# Side-chain swaps in a nanobody against a Veillonella AMP-binding enzyme

The target is an AMP-binding enzyme from Veillonella, and the sequence used here may be a single domain of it. The site spans a β-strand and its neighbouring helices and loops, where exposed hydrophobic side chains lie among charged ones.

Target sequence: MELYLQSLQGVSEVAIIDIADEIRGEDYVVYMVLDGEARLSEVIELLHNKRPPVEWPKAIIEIPVLPLTECSKVDKRKLKEWYNKG

Starting binder, a 122-residue nanobody: QVQLVETGGGLVQAGGSLRLSCAASGNTSSIARMGWYRQAPGKQRELVAAIFRSGDTAYADSVQGRFTISRDNAKNAVYLQMNSLTPEDTAVYFCNALTLKDGIYVRGDDYWGQGTQVTVSS

Here is the predicted structure of the unmutated complex.
């Protein structure tokens, strides 16, 4: 899924986190940086038309920049914190 | 449904400051992320600031250190404090809310305000 979403026009960066889901036990959330060629609604519509529902994420969240660790890798712990703290 | 109303736009001289407000109403408990977008004439829309359910924030590089997004949960309002403005910040600014639906494999539904014009003169 991450590689597929990364290949879409207008998608600059993608990161996926796993989350706990009350119904399924596990699910995932996608964070995206878009470059303005695509809107979030268009990415979601394409996913809906091209991928079966079993593959769909819980949510797709547009962000301005991916958070990075000191090692310049995507900080997935911070992405999980952003989602889970309500 | 979520309704968003922006206020606070206007004309300001370079180096000045403005504070934008976005009042949210309706089903606000489902909001996963609030954000401010901007679109300058002839340019593409840009997400410049976001605030998450955790209260954490993130900013585009072009505004980092100059803009601050904040939230008042009691008023269901989100603010954008814009400091050290330059003519390059001239744009229509839009408040955006991304919501989640329970029990459905669904993307966020997004809702938009009407936009408020910010003009920075030199």

Numbering runs sequentially along each chain rather than following an antibody scheme. All structures and effects on binding here are computed predictions, not laboratory measurements.

In the starting model, the nanobody's R33 and L98 rest against target I61 on the strand, while framework Y37 hydrogen-bonds to target E62. CDR2 gathers around target W82, and CDR3 reaches target L40, I44, W56 and Y83. Each mutant is built on and compared with the baseline, meaning the best design so far. Swaps are always in the nanobody.

## 1. D109→Y

The D109→Y mutant is predicted to have lower affinity. D109, in CDR3, has no stable contact with the target, and with tyrosine there the complex cannot be modelled with confidence. The contacts do not explain the loss, and the starting design remains the baseline.

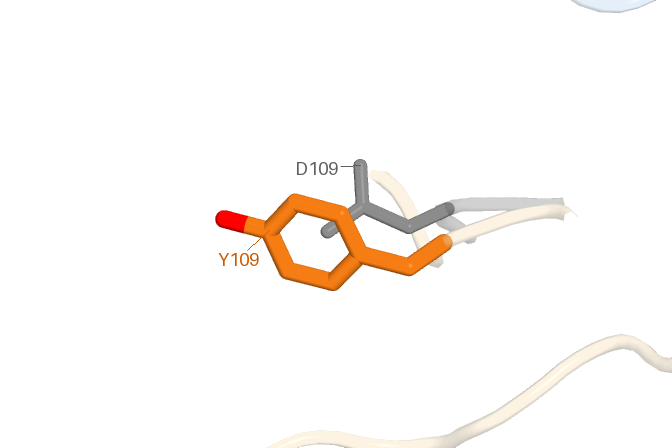
D109→Y, with the old side chain in gray and the new one in orange; target residues, blue in other close-ups, are too distant to be drawn. Only one of the repeated predictions is pictured each time, with dashes for its possible hydrogen bonds; some don't hold up in repeat predictions, and the text doesn't count them.

## 2. R33→L + L98→G

As a result of R33→L + L98→G, predicted affinity decreases. R33 in CDR1 and L98 in CDR3 both lean on target I61; R33 also hydrogen-bonds to the backbone of target E62, and L98 touches target L40. The mutant has no reliable placement. A leucine side chain cannot make that hydrogen bond and glycine offers nothing to bury, so either swap could be responsible. Neither is kept.

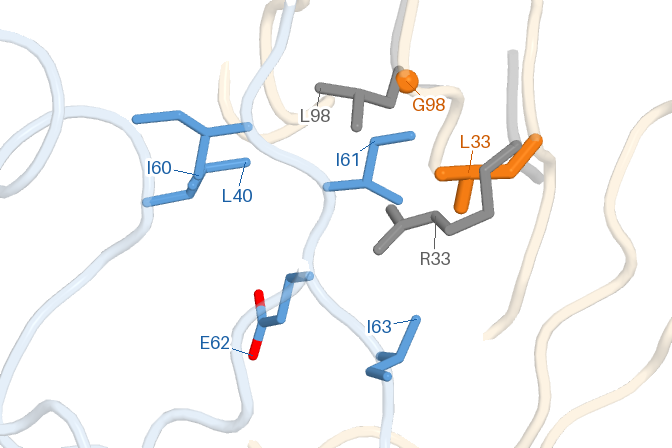
R33→L + L98→G, laid onto the earlier pose, with target L40 and I60 to I63.

## 3. L98→E

Introduced into this nanobody, L98→E is a setback for predicted binding. The leucine lies against target L40 and I61, whereas the glutamate mutant settles into no clear arrangement. A carboxylate would probably give up water here with nothing to compensate it, so L98 stays.

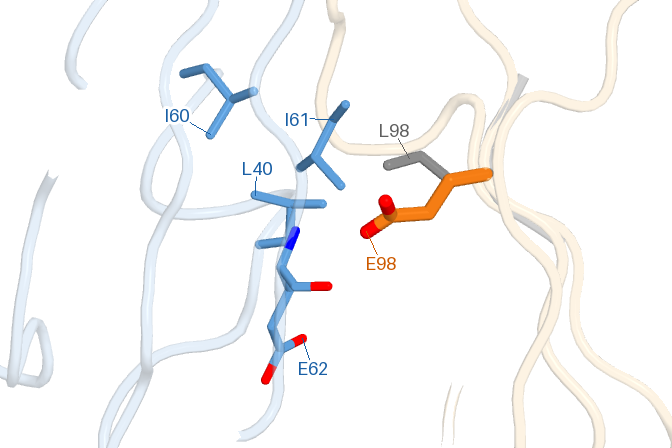
L98→E, superposed on the earlier pose, beside target L40, I60, I61 and E62.

## 4. L98→K

Relative to the baseline, L98→K is predicted to disfavor complex formation. One might imagine lysine reaching target E62, but no trustworthy complex emerges to support that. With both charges failing, the likely requirement is a nonpolar side chain against target L40 and I61. The baseline is unchanged.

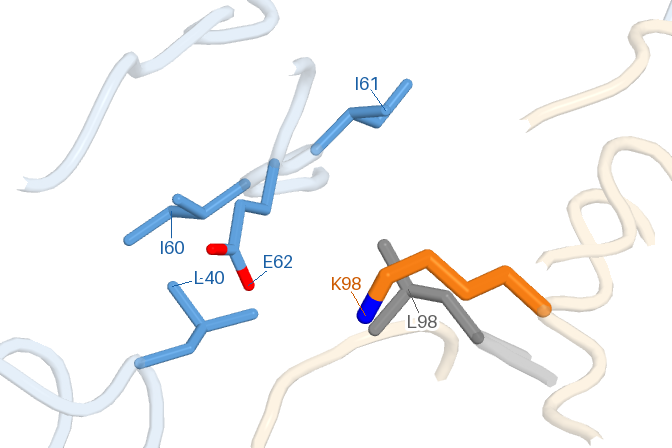
L98→K with target L40, I60, I61 and E62.

## 5. S54→E

S54→E comes out of the calculation as affinity-lowering. S54, in CDR2, only grazes target E81, W82 and K85, and the mutant's position on the target is uncertain. Glutamate may be too long for this spot, or may carry its charge too near target E81. The swap is dropped.

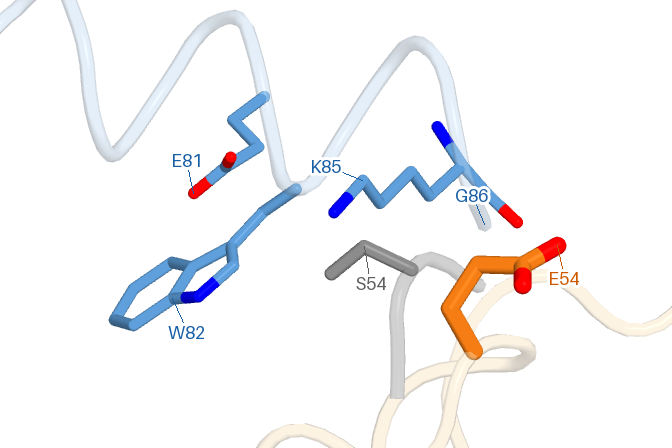
S54→E near target E81, W82, K85 and G86.

## 6. S54→D

With S54→D, computed affinity increases. Where serine made only glancing contact, aspartate settles against target W82, although it also sits near the like charge of target E81. Nearby, the nanobody's D56 is no longer close to that glutamate and gains a salt bridge to target K78, while V106 in CDR3 picks up target W56.

Since glutamate has the opposite effect, negative charge alone cannot be the explanation. The shorter side chain probably fits against the tryptophan and lets CDR2 seat better. This mutant becomes the baseline.

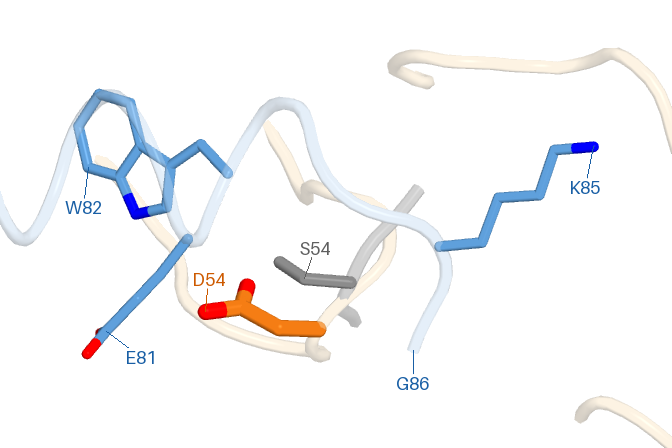
S54→D near target E81, W82, K85 and G86.

## 7. L98→G

In this background, L98→G is a large setback for modelled binding. The leucine covers target I61, and without it the nanobody finds no convincing position. This time the swap stands alone, which points to a need for hydrophobic bulk, although glycine may also loosen CDR3. L98 is retained.

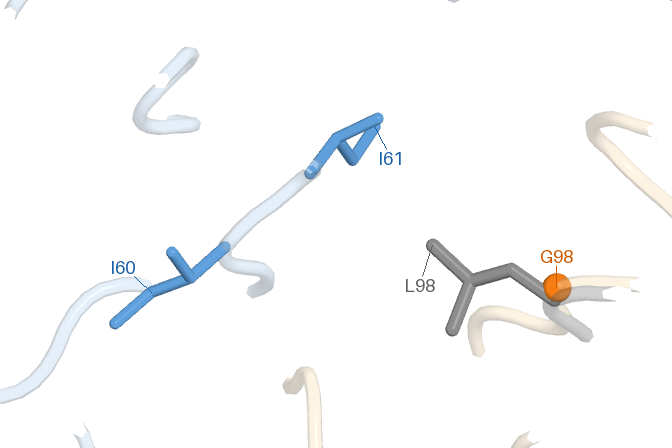
L98→G, laid onto the earlier pose, with target I60 and I61.

## 8. D54→F

Compared with the baseline, D54→F is expected to strongly disfavor the complex. On paper, phenylalanine removes the repulsion with target E81 and could stack on target W82, which the aspartate already touches. Yet the mutant yields no dependable structure. Taken with the glutamate result, this suggests that the position suits a short polar side chain, and D54 stays.

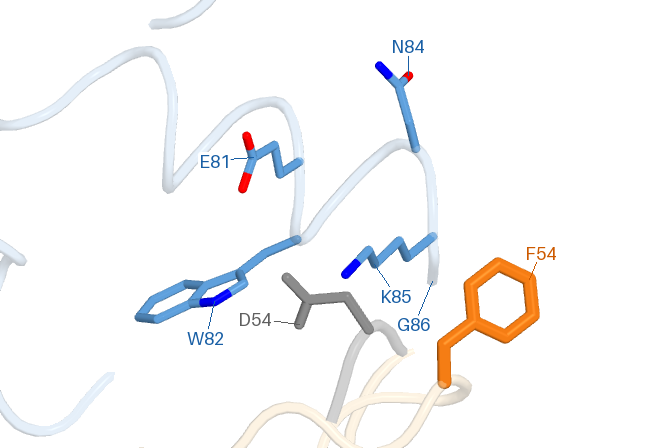
D54→F among target E81, W82, N84, K85 and G86.

## 9. R33→E

The R33→E mutant is predicted to have far lower affinity. Arginine lies along target I61 and hydrogen-bonds to the backbone of target E62; how the mutant would sit is unresolved. Glutamate cannot donate that bond and would bring a negative charge toward target E62, and both effects plausibly contribute. The baseline keeps R33.

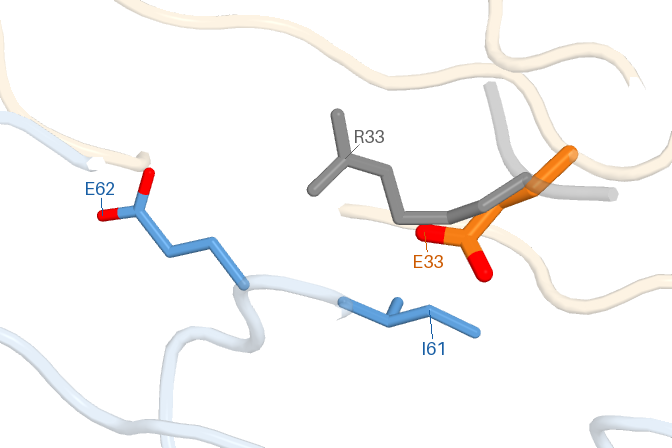
R33→E, superposed on the earlier pose, with target I61 and E62.

## 10. G103→R

As a result of G103→R, modelled affinity falls. G103, in CDR3, just brushes target K58, and the arginine mutant cannot be placed reliably. The new charge may repel that lysine, or the loop may need glycine's backbone freedom, but so faint a contact cannot settle the matter. The swap is discarded.

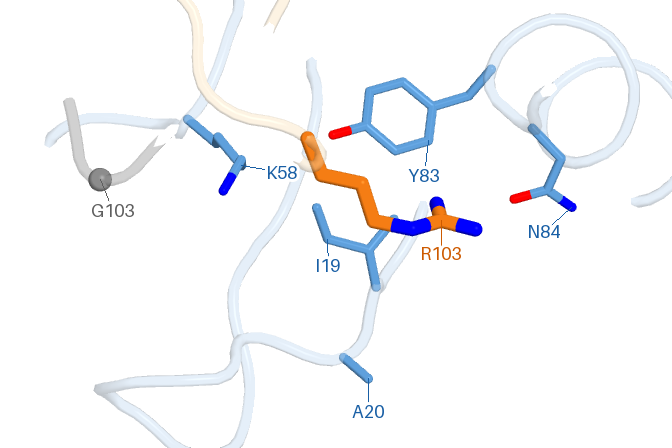
G103→R, laid onto the earlier pose, with target I19, A20, K58, Y83 and N84.

## 11. R53→I + A58→M

Introduced together, R53→I + A58→M set predicted binding back. Both are in CDR2, where R53 hydrogen-bonds to the backbone of target Y83 and lies against target K85, and A58 tucks against target P64 and W82. The mutant's binding mode is unclear. Isoleucine lacks arginine's polar reach and methionine may overfill the alanine's niche, but the two effects cannot be separated. Neither swap goes forward.

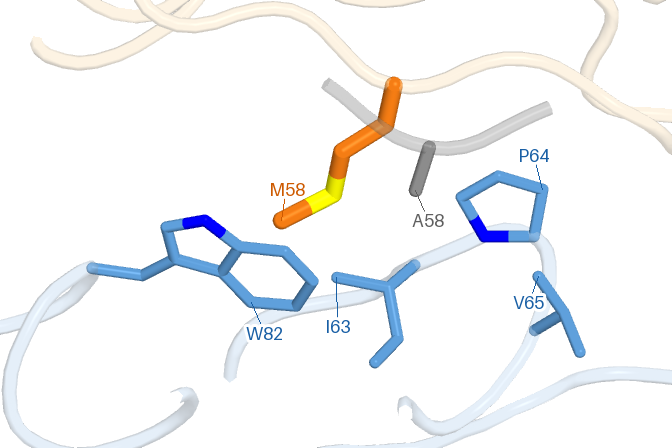
The A58→M swap with target I63, P64, V65 and W82.

## 12. G108→D + D109→Y

Relative to the baseline, G108→D + D109→Y is predicted to strongly favor complex formation. Neither CDR3 position has a lasting target contact beforehand. Now the nanobody shifts, and Y109 lies against I44 and H48 on a target helix, while D108 still has no regular partner on the target.

Elsewhere, the nanobody's Y105 trades target R24 for target P53, and its V106 leaves target W56. In CDR2, D54 comes against target E81, and R53 approaches the like charge of target K85.

The same tyrosine swap was unfavorable in mutant 1, so context evidently matters. D108 may shape the loop or replace the charge lost at 109, but D54 is also new since that attempt, so the credit cannot be assigned to one residue. Both swaps enter the baseline.

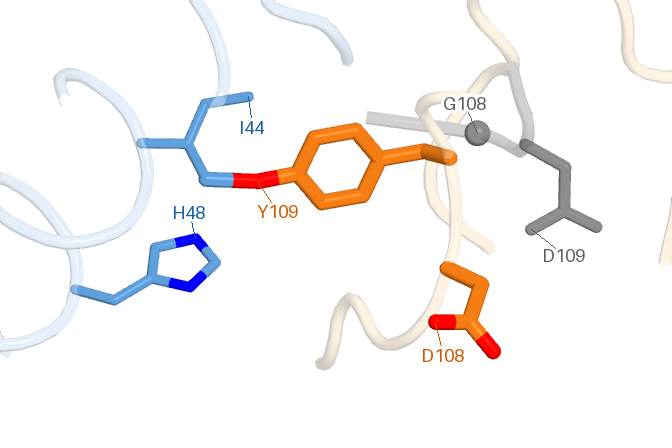
G108→D + D109→Y with target I44 and H48.

## 13. Y59→F

Y59→F is computed to be strongly affinity-lowering. This CDR2 tyrosine only skims target P64 and V65, yet removing its hydroxyl leaves the complex poorly defined. The contacts do not account for so large an effect; perhaps the hydroxyl supports the nanobody's own structure. Y59 stays.

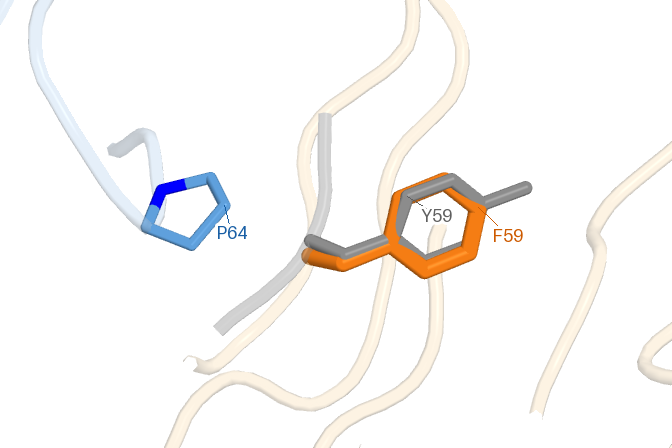
Y59→F, superposed on the earlier pose, next to target P64.

## 14. Y109→M

With Y109→M, predicted affinity decreases. Methionine does not maintain the tyrosine's contacts with target I44 and H48, and the nanobody's Y105 loses target P53. A flat, rigid ring seems to suit this helix surface better than a flexible hydrophobic chain, which supports a direct role for Y109 in the present loop. The tyrosine is kept.

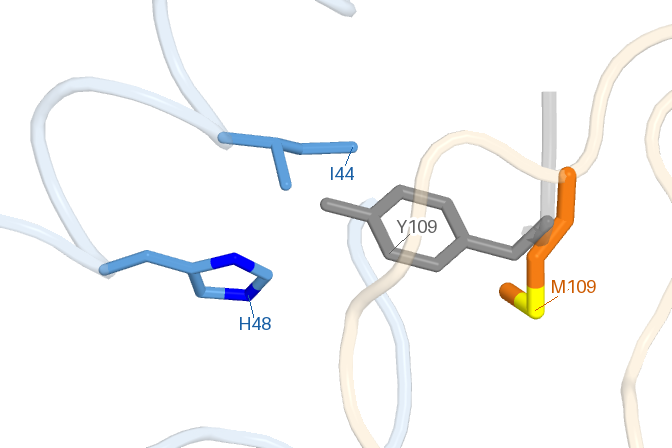
Y109→M with target I44 and H48.

## 15. D110→Q

Introduced into the baseline, D110→Q is an improvement for predicted binding. The CDR3 aspartate makes marginal contact with target S41, and glutamine extends that to target L40 and I44, still only lightly. No new hydrogen bond or salt bridge explains the gain, but a neutral amide is probably easier to accommodate than a carboxylate beside these hydrophobic residues. Q110 is carried forward.

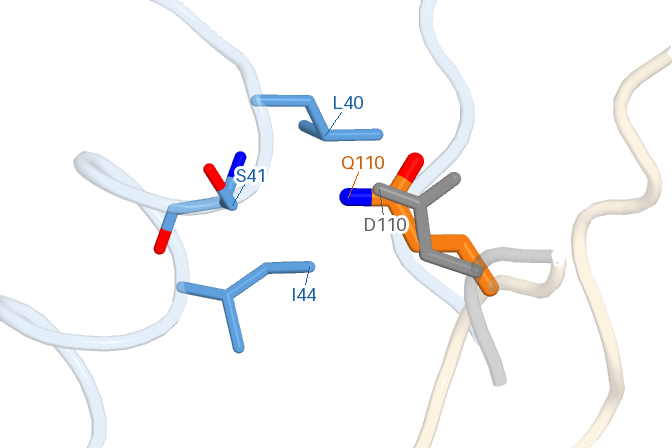
D110→Q near target L40, S41 and I44.

## 16. R107→N

Against the new baseline, R107→N is expected to disfavor complex formation. R107, in CDR3, rests on target W56, a pairing that suits arginine's long chain and flat cationic head. Asparagine holds no persistent contact, presumably because it is too short, and the nanobody's Y105 again loses target P53. R107 remains.

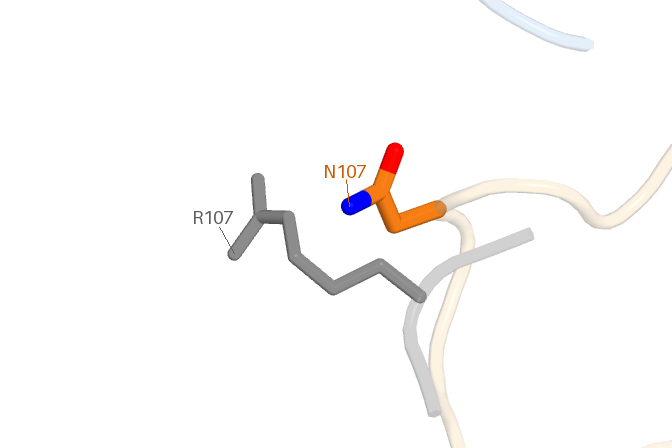
R107→N, with the old binder laid onto the new pose and no target residue near enough to be drawn.

## 17. A32→V + T99→Y

The A32→V + T99→Y mutant is modelled as having lower affinity. In CDR1, valine firms up alanine's faint contact with target I61, while in CDR3, tyrosine gives up threonine's light touch on target K58 and A59.

The nanobody's A58 and Y105 gain contacts with target W82 and K58, respectively, and its K101 is no longer near the like charge of target R24. However, its R53 loses both a backbone-to-backbone hydrogen bond with target W82 and its packing against target Y83. Those losses may outweigh the gains, though neither swap can be singled out. Both are dropped.

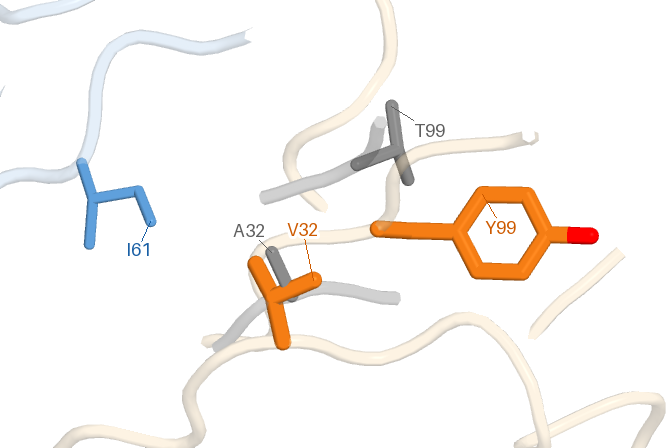
A32→V + T99→Y with target I61.

## The final design and what this target wants

The best design is mutant 15, which carries S54→D + G108→D + D109→Y + D110→Q. It is predicted to bind far better than the starting nanobody, and its interface is modelled with confidence.

Final sequence: QVQLVETGGGLVQAGGSLRLSCAASGNTSSIARMGWYRQAPGKQRELVAAIFRDGDTAYADSVQGRFTISRDNAKNAVYLQMNSLTPEDTAVYFCNALTLKDGIYVRDYQYWGQGTQVTVSS

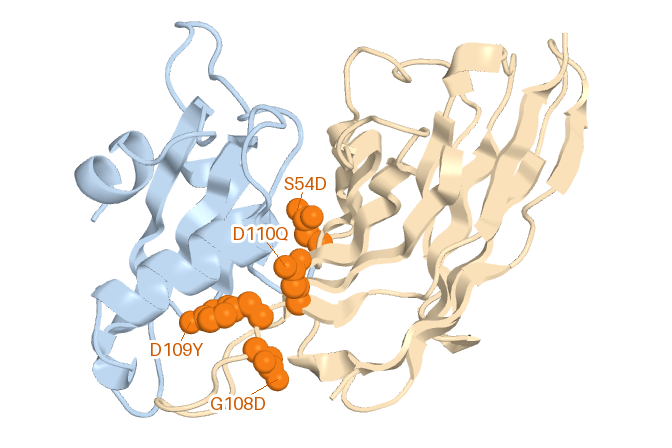
The whole final complex, with the target in pale blue, the nanobody in pale orange and side chains that differ from the start as orange spheres.

Along the target's strand, the predictions favor hydrophobic cover combined with hydrogen bonds. The nanobody's L98 covers target L40 and I61, its R33 and Y37 bond to target E62, and its L47 lies across target E62 to P64. Its K101 adds hydrogen bonds to target W56 and K58. Of these nanobody positions, only 33 and 98 are tested by swaps.

Around target W82, they favor a short polar residue at nanobody position 54, with aspartate the best of those tried. Beside it, D56 pairs with target K78 and R53 holds the target's backbone. Like charges persist near target R24, R39, E81 and K85, so some such pairings appear tolerable.

In CDR3, they favor arginine at 107 against target W56, a neutral amide at 110, and tyrosine at 109 in the company of the nanobody's D108 and D54. In the final model, that tyrosine touches target I44, H48, P57, A59 and I60 and hydrogen-bonds to the backbone of target P57.

The predictions argue against giving the nanobody a charge or glycine at 98, an acid at 33, a long or bulky residue at 54, arginine at 103, asparagine at 107 or methionine at 109. They also favor keeping the hydroxyl of its Y59, however little that residue touches the target.